Biochemist: The target is the bacterial DnaJ-class chaperone CbpA: MELKDYYAIMGVKPTDDLKTIKTAYRRLARKYHPDVSKEPDAEARFKEVAEAWEVLSDEQRRADKC

The starting antibody Fv, numbered sequentially along each chain, is: VH: QVQLVQSGAEVKKPGSSVKVSCKASGGIFEDFTISWVRQAPGQGLEWMGWIVVMLDITNYAQKFQGRVIITADESSNTAYMELNSLKSEDTAVYYCAKGYNGGYGYRGYPAGNYFDIWGQGTMVTVSS VL: DIVLTQTPLSLPVSLGDQASISCRSSQSLLDDIGYNMLHWYLQKPGQSPKLLIYKASYRASGVPDRFSGSGSGTDFTLKISRVEAEDLGVYFCSQSLTSRSITFGAGTKLELK

Modelled complex:
């Protein structure tokens, strides 16, 4: 099983709040979105960023409601 | 349980514009992809475009490019579709529909949308 | 745009009959990981469309097992094993292979003889 550092992928710290993580996601996802990006590795980077967002947002949303 | 509730019927003159609202309840609105699909009387379904709410990225069907504006307001959980320069052939029921914000069967990738929740429809009549 | 051709356009049935509806695509609907991006909706009179089948063969929540979808690539079929009164209406196939274009078939009206 490959362990991923989702915080590093997003360029955020584990102590950052959901608002900060969401801002990072929006920036990276817009940069790499396949429908708008000109980056050569856009699709691979978008999938990586999207996975990180899904994992980190689920954990943060659960933690914030506790 | 996600629900989509649309604004009421409208009667418009040719050359005017219409803005239809689509309010979501349940779920997390910013995770949605919202599409707009219309149906002229006795006709089939025609996709107009969609918005990825979180990213504010829109795609429009070529037929509507330049006449349609799709927006979303996260603070009110409401998506909007504005259609400009109305003609009589724009008379139709307009639906909003939710896709999920994923695509590859893999979390978070926005492709392969299918519409699992539909609004009730908004009749827009364009007549002189 | 990807064109979807449904046949027949009208399908008269008796209650209890088996029904079969075809949807043919102008291009393959297989995505790069092997899912067919073809979906089926039912629109009953006076109602919004409702999802029946997604990705060619997966039944949506609450859809009875008398509905089944099959096919791959360009040729797809929706079958109803025993038609009930609540199944009457117009069936649409739809494709979502790319995020830039979503298209629908013209519809098949399932109606009593």
């Amino acid at each position: 099983m490959e362990l991923k550092d989702y915080y590093a992928i997003m360029g955020v710290k584990p102590t950052d709040d959901l608002k900060t993580i969401k801002t990072a996601y929006r920036r990276l996802a817009r940069k790499y979105h396949p429908d708008v990006s000109k980056e050569p590795d856009a699709e691979a980077r978008f999938k990586e960023v999207a996975e990180a967002w899904e994992v980190l947002s689920d954990e943060q949303r659960r933690a914030d409601k506790c | 349980q996600v629900q989509l509730v649309q604004s009421g019927a409208e009667v418009k003159k040719p050359g005017s514009s219409v803005k239809v609202s689509c309010k979501a309840s349940g779920g997390i609105f910013e995770d949605f992809t919202i599409s707009w699909v219309r149906q002229a009387p006795g006709q089939g379904l025609e996709w107009m475009g969609w918005i990825v709410v979180m990213l504010d990225i829109t795609n429009y069907a070529q037929k509507f490019q330049g006449r349609v504006i799709i927006t979303a307001d996260e603070s009110s959980n409401t998506a909007y579709m504005e259609l400009n320069s109305l003609k009589s052939e724009d008379t139709a029921v307009y639906y909003c529909a939710k896709g999920y914000n994923g695509g590859y069967g893999y979390r978070g990738y926005p492709a392969g949308n299918y519409f699992d929740i539909w609004g009730q429809g908004t009749m827009v009549t364009v007549s002189s | 745009d990807i064109v979807l051709t449904q046949t027949p356009l009208s399908l008269p049935v008796s209650l209890g009959d088996q029904a079969s509806i075809s949807c043919r695509s102008s291009q393959s609907l297989l995505d790069d990981i092997g899912y067919n991006m073809l979906h089926w909706y039912l629109q009953k009179p006076g109602q919004s469309p409702k999802l029946l089948i997604y990705k060619a063969s997966y039944r949506a929540s609450g859809v009875p097992d008398r509905f089944s979808g099959s096919g791959s690539g360009t040729d797809f079929t929706l079958k109803i094993s025993r038609v009930e009164a609540e199944d009457l209406g117009v069936y649409f196939c739809s494709q979502s292979l790319t995020s830039r274009s979503i298209t629908f078939g013209a519809g098949t009206k399932l109606e009593l003889k």

Structural biologist: Every structure and binding outcome here is computed rather than measured.

Biochemist: The first trial is H:L55R/H:P110V, with H: and L: marking antibody chains and target residues unprefixed. In CDR-H2, H:L55 rests against Y25, R26 and A29, while H:P110 grazes H33. Is it worth pursuing for binding?

Structural biologist: No, predicted binding is far worse, and no reliable pose emerges. Arginine may be repelled by R26 and R30, though losing proline's rigidity could also matter.

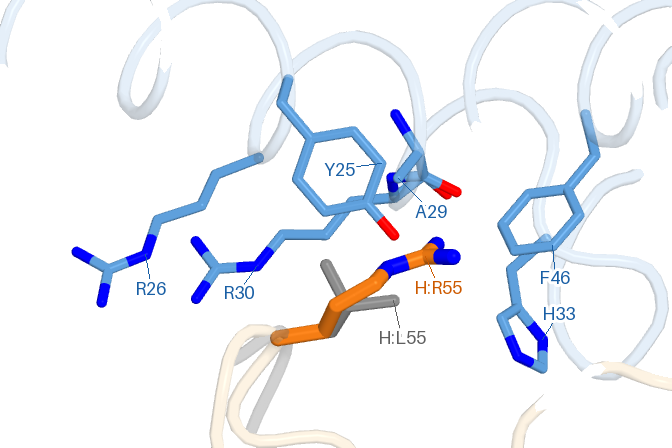
H:L55R overlaid near Y25, R26, A29 and R30, with the old side chain gray, the new orange and the target blue. Dashes in these pictures mark polar contacts in a single prediction; some don't hold up in repeat predictions, and the text doesn't count them.

Biochemist: H:E30 in CDR-H1 forms salt bridges with K22 and R61; L:S99 hydrogen-bonds to D35. H:E30K/L:S99P would impair recognition. True?

Structural biologist: True, severely in the prediction, which gives no dependable pose. Lysine would face two positive residues, and proline lacks serine's hydroxyl.

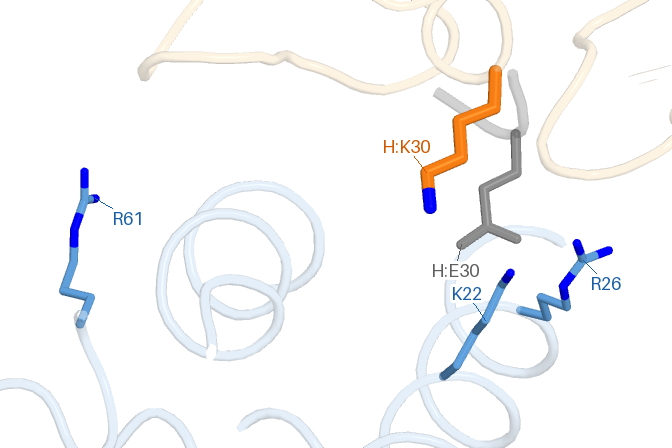
H:E30K near K22, R26 and R61.

Biochemist: H:I28 packs against R61; H:G105 in CDR-H3 has no stable contact. True or false: H:I28W/H:G105Y would boost affinity.

Structural biologist: True, predicted affinity rises, making this the baseline. Tryptophan stays on R61 and tyrosine reaches K47. Aromatic faces suit long basic side chains, perhaps offsetting L:R100's lost salt bridge to D35.

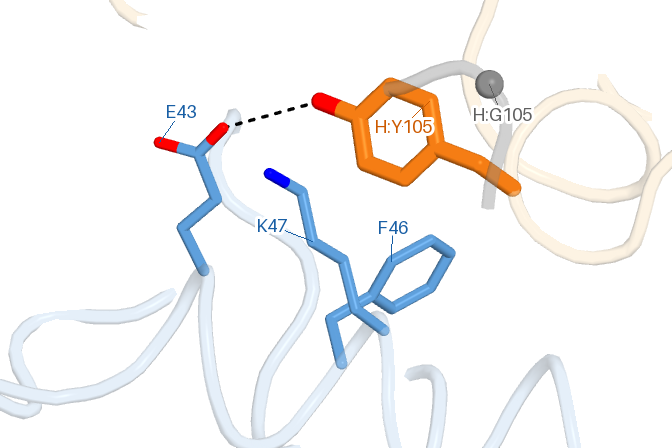
H:G105Y beside E43, F46 and K47.

Biochemist: H:D31 hydrogen-bonds to W53 and pairs with R61; H:G103 skims E54. Does H:D31Q/H:G103K make a weaker binder?

Structural biologist: Yes, it is modelled as weaker. Glutamine only brushes W53 and S57, lysine gains nothing, and H:E30 also loses R61. Removing the acid probably costs attraction.

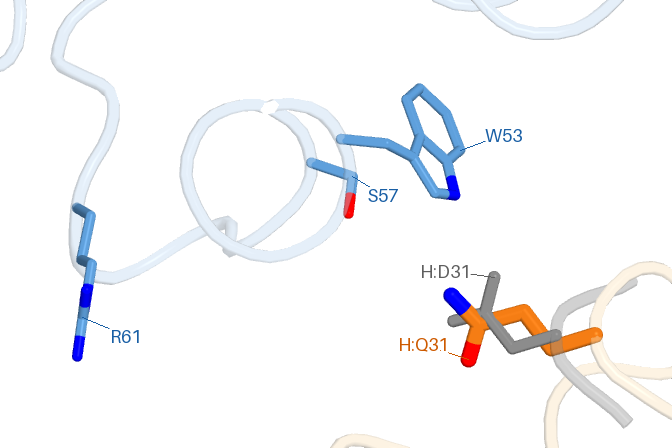
H:D31Q near W53, S57 and R61.

Biochemist: Is H:W28D/H:G103K worth pursuing, replacing the ring on R61 and that same glycine by E54?

Structural biologist: No, computed binding is worse. Lysine bridges to D58 but approaches the like-charged R61, while aspartate finds no partner. H:E30 and H:D31 both lose R61, which likely outweighs the new bridge.

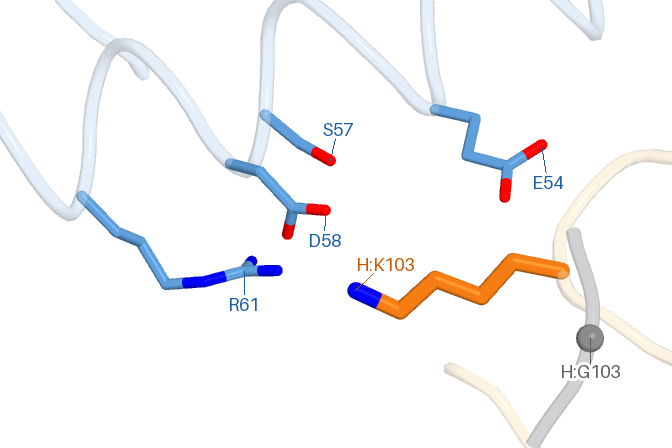
H:G103K among E54, S57, D58 and R61.

Biochemist: H:G108's backbone hydrogen-bonds to H33, and L:S99 to D35. Would H:G108P/L:S99D impair recognition?

Structural biologist: Yes, the prediction has it impaired. Proline reaches F46 but loses the backbone bond. Aspartate sits beside D35, probably repelling it, and H:N59's bond to D35 disappears too.

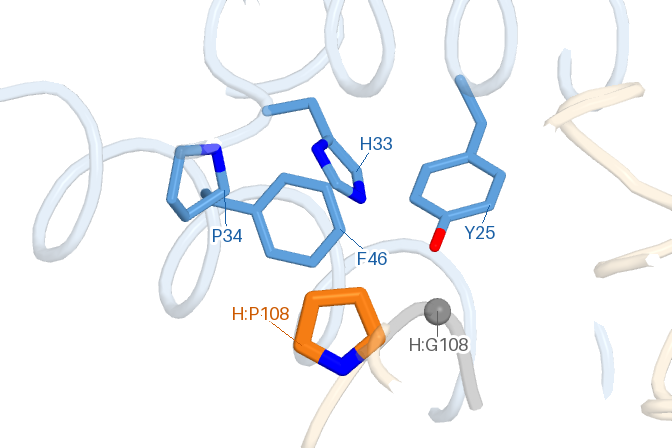
H:G108P near H33, P34 and F46.

Biochemist: H:E30 bridges K22 and R61; H:Y109 lies against H33, P34 and F46. True or false: H:E30D/H:Y109K boosts affinity.

Structural biologist: False; expected affinity drops. The shorter acid keeps only K22, and lysine holds nothing steadily, presumably a poor substitute for a ring among rings.

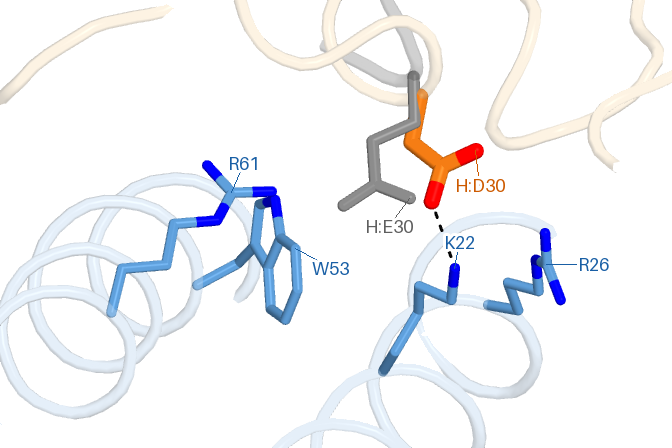
H:E30D near K22, R26 and R61.

Biochemist: H:D31 engages W53 and R61, H:Y104 touches E51 and E54, and H:Y105 leans on K47. Does H:D31N/H:Y104D/H:Y105F weaken binding?

Structural biologist: It does in the model, and the pose shifts. Asparagine loses R61, aspartate is unengaged, and phenylalanine moves onto E51 and E54. That acidic stretch plausibly disfavors another acid.

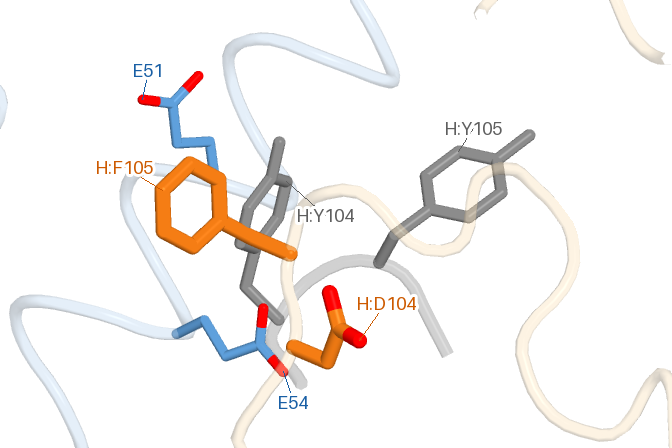
H:Y104D/H:Y105F beside E51 and E54.

Biochemist: H:M54 nestles among K22, Y25, R26 and W53, H:I57 touches H33, and H:Y109 covers H33, P34 and F46. Is H:M54Y/H:I57S/H:Y109N worth pursuing?

Structural biologist: No, predicted binding is much worse, without a credible pose. Tyrosine may not fit methionine's niche, and the smaller polar replacements offer less packing surface.

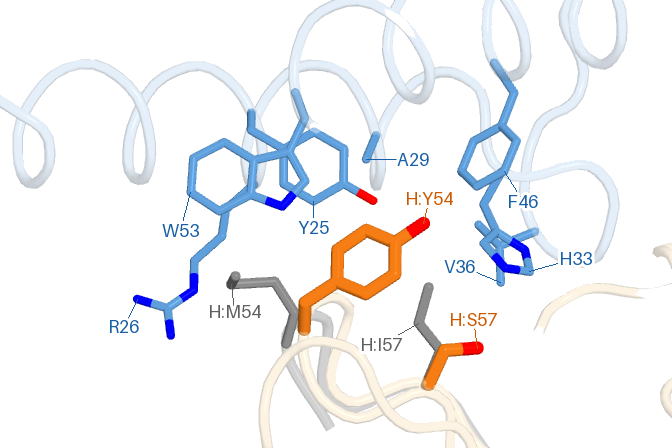
H:M54Y/H:I57S overlaid near Y25, R26, H33 and W53.

Biochemist: H:L55 contacts R26, A29 and R30; H:G102 grazes E54. H:L55D/H:G102N would impair recognition. True?

Structural biologist: True, heavily, by computation; no pose is trustworthy. Variants with either charge at H:55 fare poorly, suggesting a preference for nonpolar packing, although both carry a second replacement.

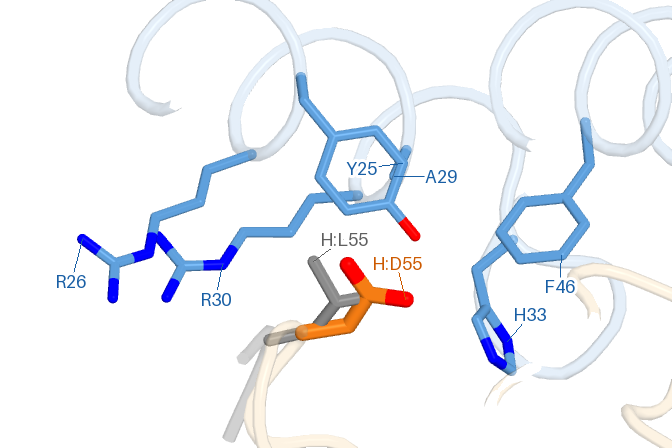
H:L55D overlaid near Y25, R26, A29 and R30.

Biochemist: Would H:W28I/H:Y109R boost affinity, replacing the tryptophan on R61 and the tyrosine on H33, P34 and F46?

Structural biologist: No, modelled affinity falls. Isoleucine still meets R61, but arginine, like lysine earlier, finds no lasting contact, and L:S99 releases D35. Lost aromatic packing is a likely cause.

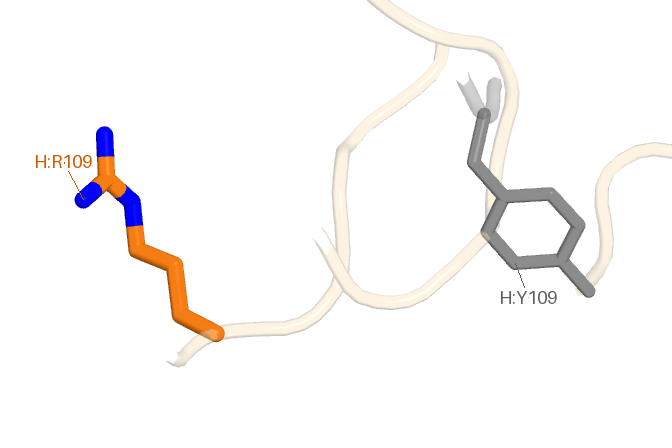
H:Y109R, with no target residue close enough to draw.

Biochemist: H:I57 rests on H33, and H:G102 hardly reaches E54. True or false: H:I57R/H:G102R makes a weaker binder.

Structural biologist: False, it is predicted stronger and becomes the baseline. H:R57 keeps H33 and bridges to D35. H:R102 bridges to D58 and hydrogen-bonds to S57 and E54's backbone, apparently outweighing repulsion from R61. The pose shifts: H:L55 trades R26, A29 and R30 for F46, and H:Y105 gains A50.

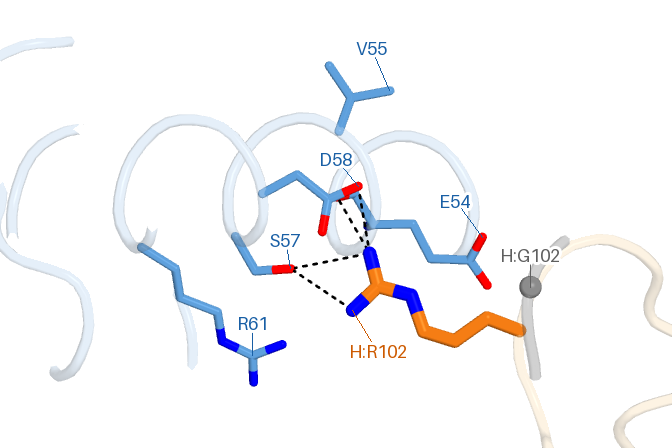
H:G102R among E54, S57, D58 and R61.

Biochemist: H:W28 sits on R61, while H:Y106 only skims E43. Is H:W28V/H:Y106R worth pursuing?

Structural biologist: No, expected binding is far worse. Valine scarcely reaches R61 and arginine has no stable partner. H:Y105 loses F46 and A50, and H:R107 loses E43, so CDR-H3 seems unsettled.

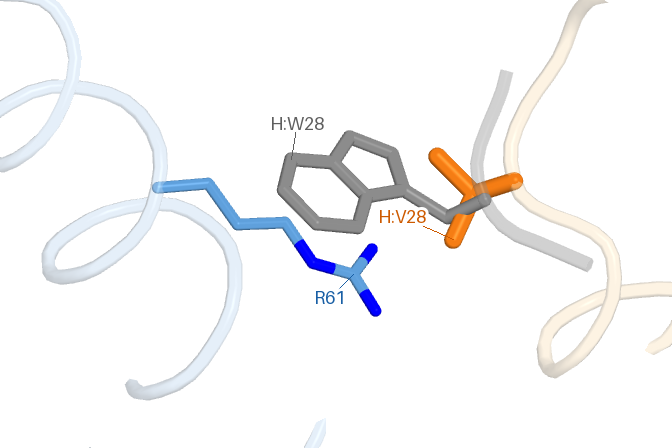
H:W28V beside R61.

Biochemist: H:E30 pairs with K22 and R61; H:Y104 and L:M37 have no steady target contact. Would H:E30S/H:Y104F/L:M37L impair recognition?

Structural biologist: No, predicted recognition improves, and this becomes the baseline. Serine hydrogen-bonds to K22; the other two remain unengaged. With two salt bridges gone, the contacts don't explain the gain.

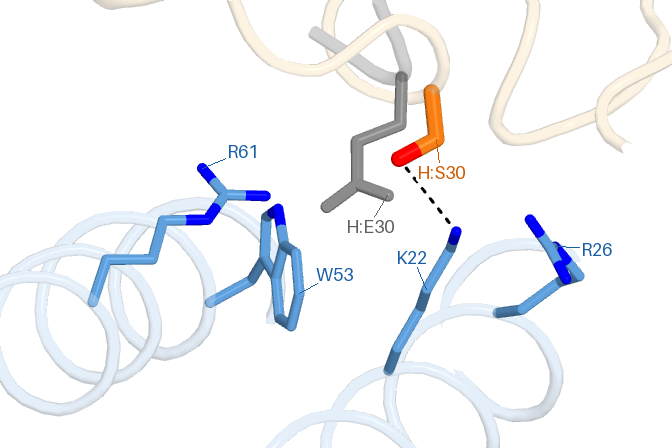
H:E30S near K22, R26 and R61.

Biochemist: H:D31 bridges to R61, and H:F104 holds nothing. True or false: H:D31Y/H:F104Y boosts affinity.

Structural biologist: False; computed affinity falls sharply, leaving no reliable pose. Earlier baselines tolerate tyrosine at H:104, so I suspect losing the last acid paired with R61.

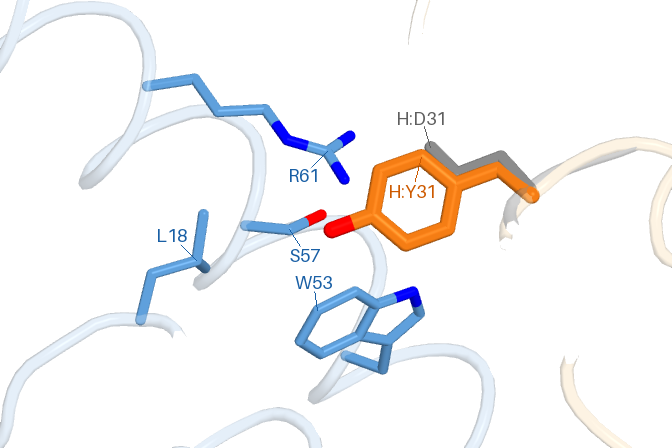
H:D31Y overlaid near W53, S57 and R61.

Biochemist: H:W28 covers R61, H:R57 engages H33 and D35, and H:R107's backbone bonds to E43. Does H:W28Q/H:R57T/H:R107Y weaken binding?

Structural biologist: Yes, greatly, in the prediction. Glutamine just brushes R61, threonine keeps H33 but loses D35, and tyrosine merely packs against E43. These losses probably add up.

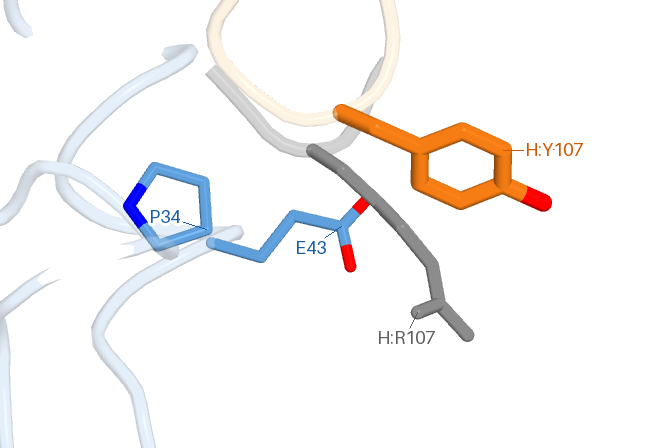
H:R107Y beside P34 and E43.

Biochemist: H:M54 fits against K22, Y25 and W53, and H:L55 against F46. Is H:M54N/H:L55W worth pursuing?

Structural biologist: No, modelled binding is far worse, with no convincing pose. Asparagine may be too short and polar for those rings, and tryptophan too bulky.

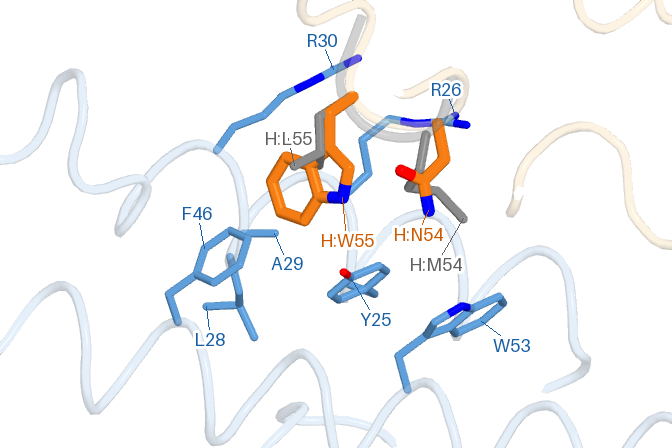
H:M54N/H:L55W overlaid near Y25, F46 and W53.

Biochemist: H:S30 bonds to K22, and H:R102 engages E54, S57 and D58. H:S30I/H:R102S would impair recognition. True?

Structural biologist: True, predicted recognition suffers badly and no dependable pose remains. Isoleucine's side chain cannot hydrogen-bond, and serine lacks arginine's reach and charge, so both contact sites probably suffer.

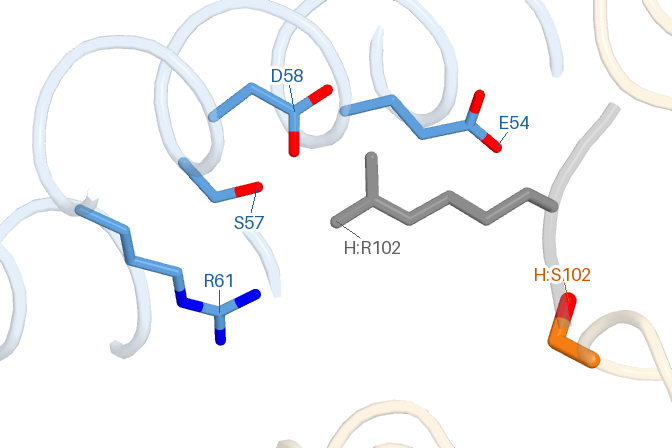
H:R102S overlaid near E54, S57, D58 and R61.

Biochemist: Which design is best overall?

Structural biologist: The one carrying H:I28W/H:E30S/H:I57R/H:G102R/H:Y104F/H:G105Y/L:M37L. It is predicted to bind far better than the start, with moderate confidence in its interface: VH: QVQLVQSGAEVKKPGSSVKVSCKASGGWFSDFTISWVRQAPGQGLEWMGWIVVMLDRTNYAQKFQGRVIITADESSNTAYMELNSLKSEDTAVYYCAKGYNRGFYYRGYPAGNYFDIWGQGTMVTVSS VL: DIVLTQTPLSLPVSLGDQASISCRSSQSLLDDIGYNLLHWYLQKPGQSPKLLIYKASYRASGVPDRFSGSGSGTDFTLKISRVEAEDLGVYFCSQSLTSRSITFGAGTKLELK

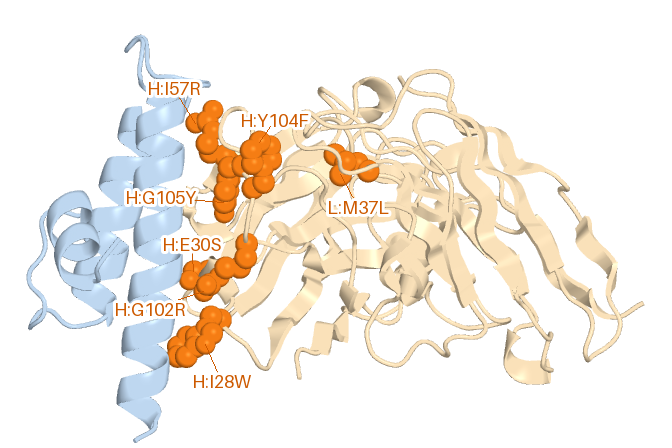
The final complex, target pale blue and binder pale orange, with changed side chains as orange spheres.

Biochemist: What does this target want from a binder?

Structural biologist: Replacements always come in groups here, so individual roles are inferred. The predictions favor arginines at H:57 and H:102, facing D35 and D58. Around the basic residues, they favor tryptophan at H:28 and aspartate at H:31 for R61, and a small hydrogen-bonding residue at H:30 for K22.

They also favor medium-sized nonpolar side chains in CDR-H2, with H:M54 against Y25 and W53 and H:L55 against F46. In CDR-H3, tyrosines suit H:105, on F46 and A50, and H:109, on H33 and D35, while glycines at H:103 and H:108 supply backbone hydrogen bonds.

They disfavor charge or extra bulk at H:55, bulky or polar replacements at H:54, losing the rings at H:28 and H:109 or the acid at H:31, and setting lysine against K22 or aspartate against D35.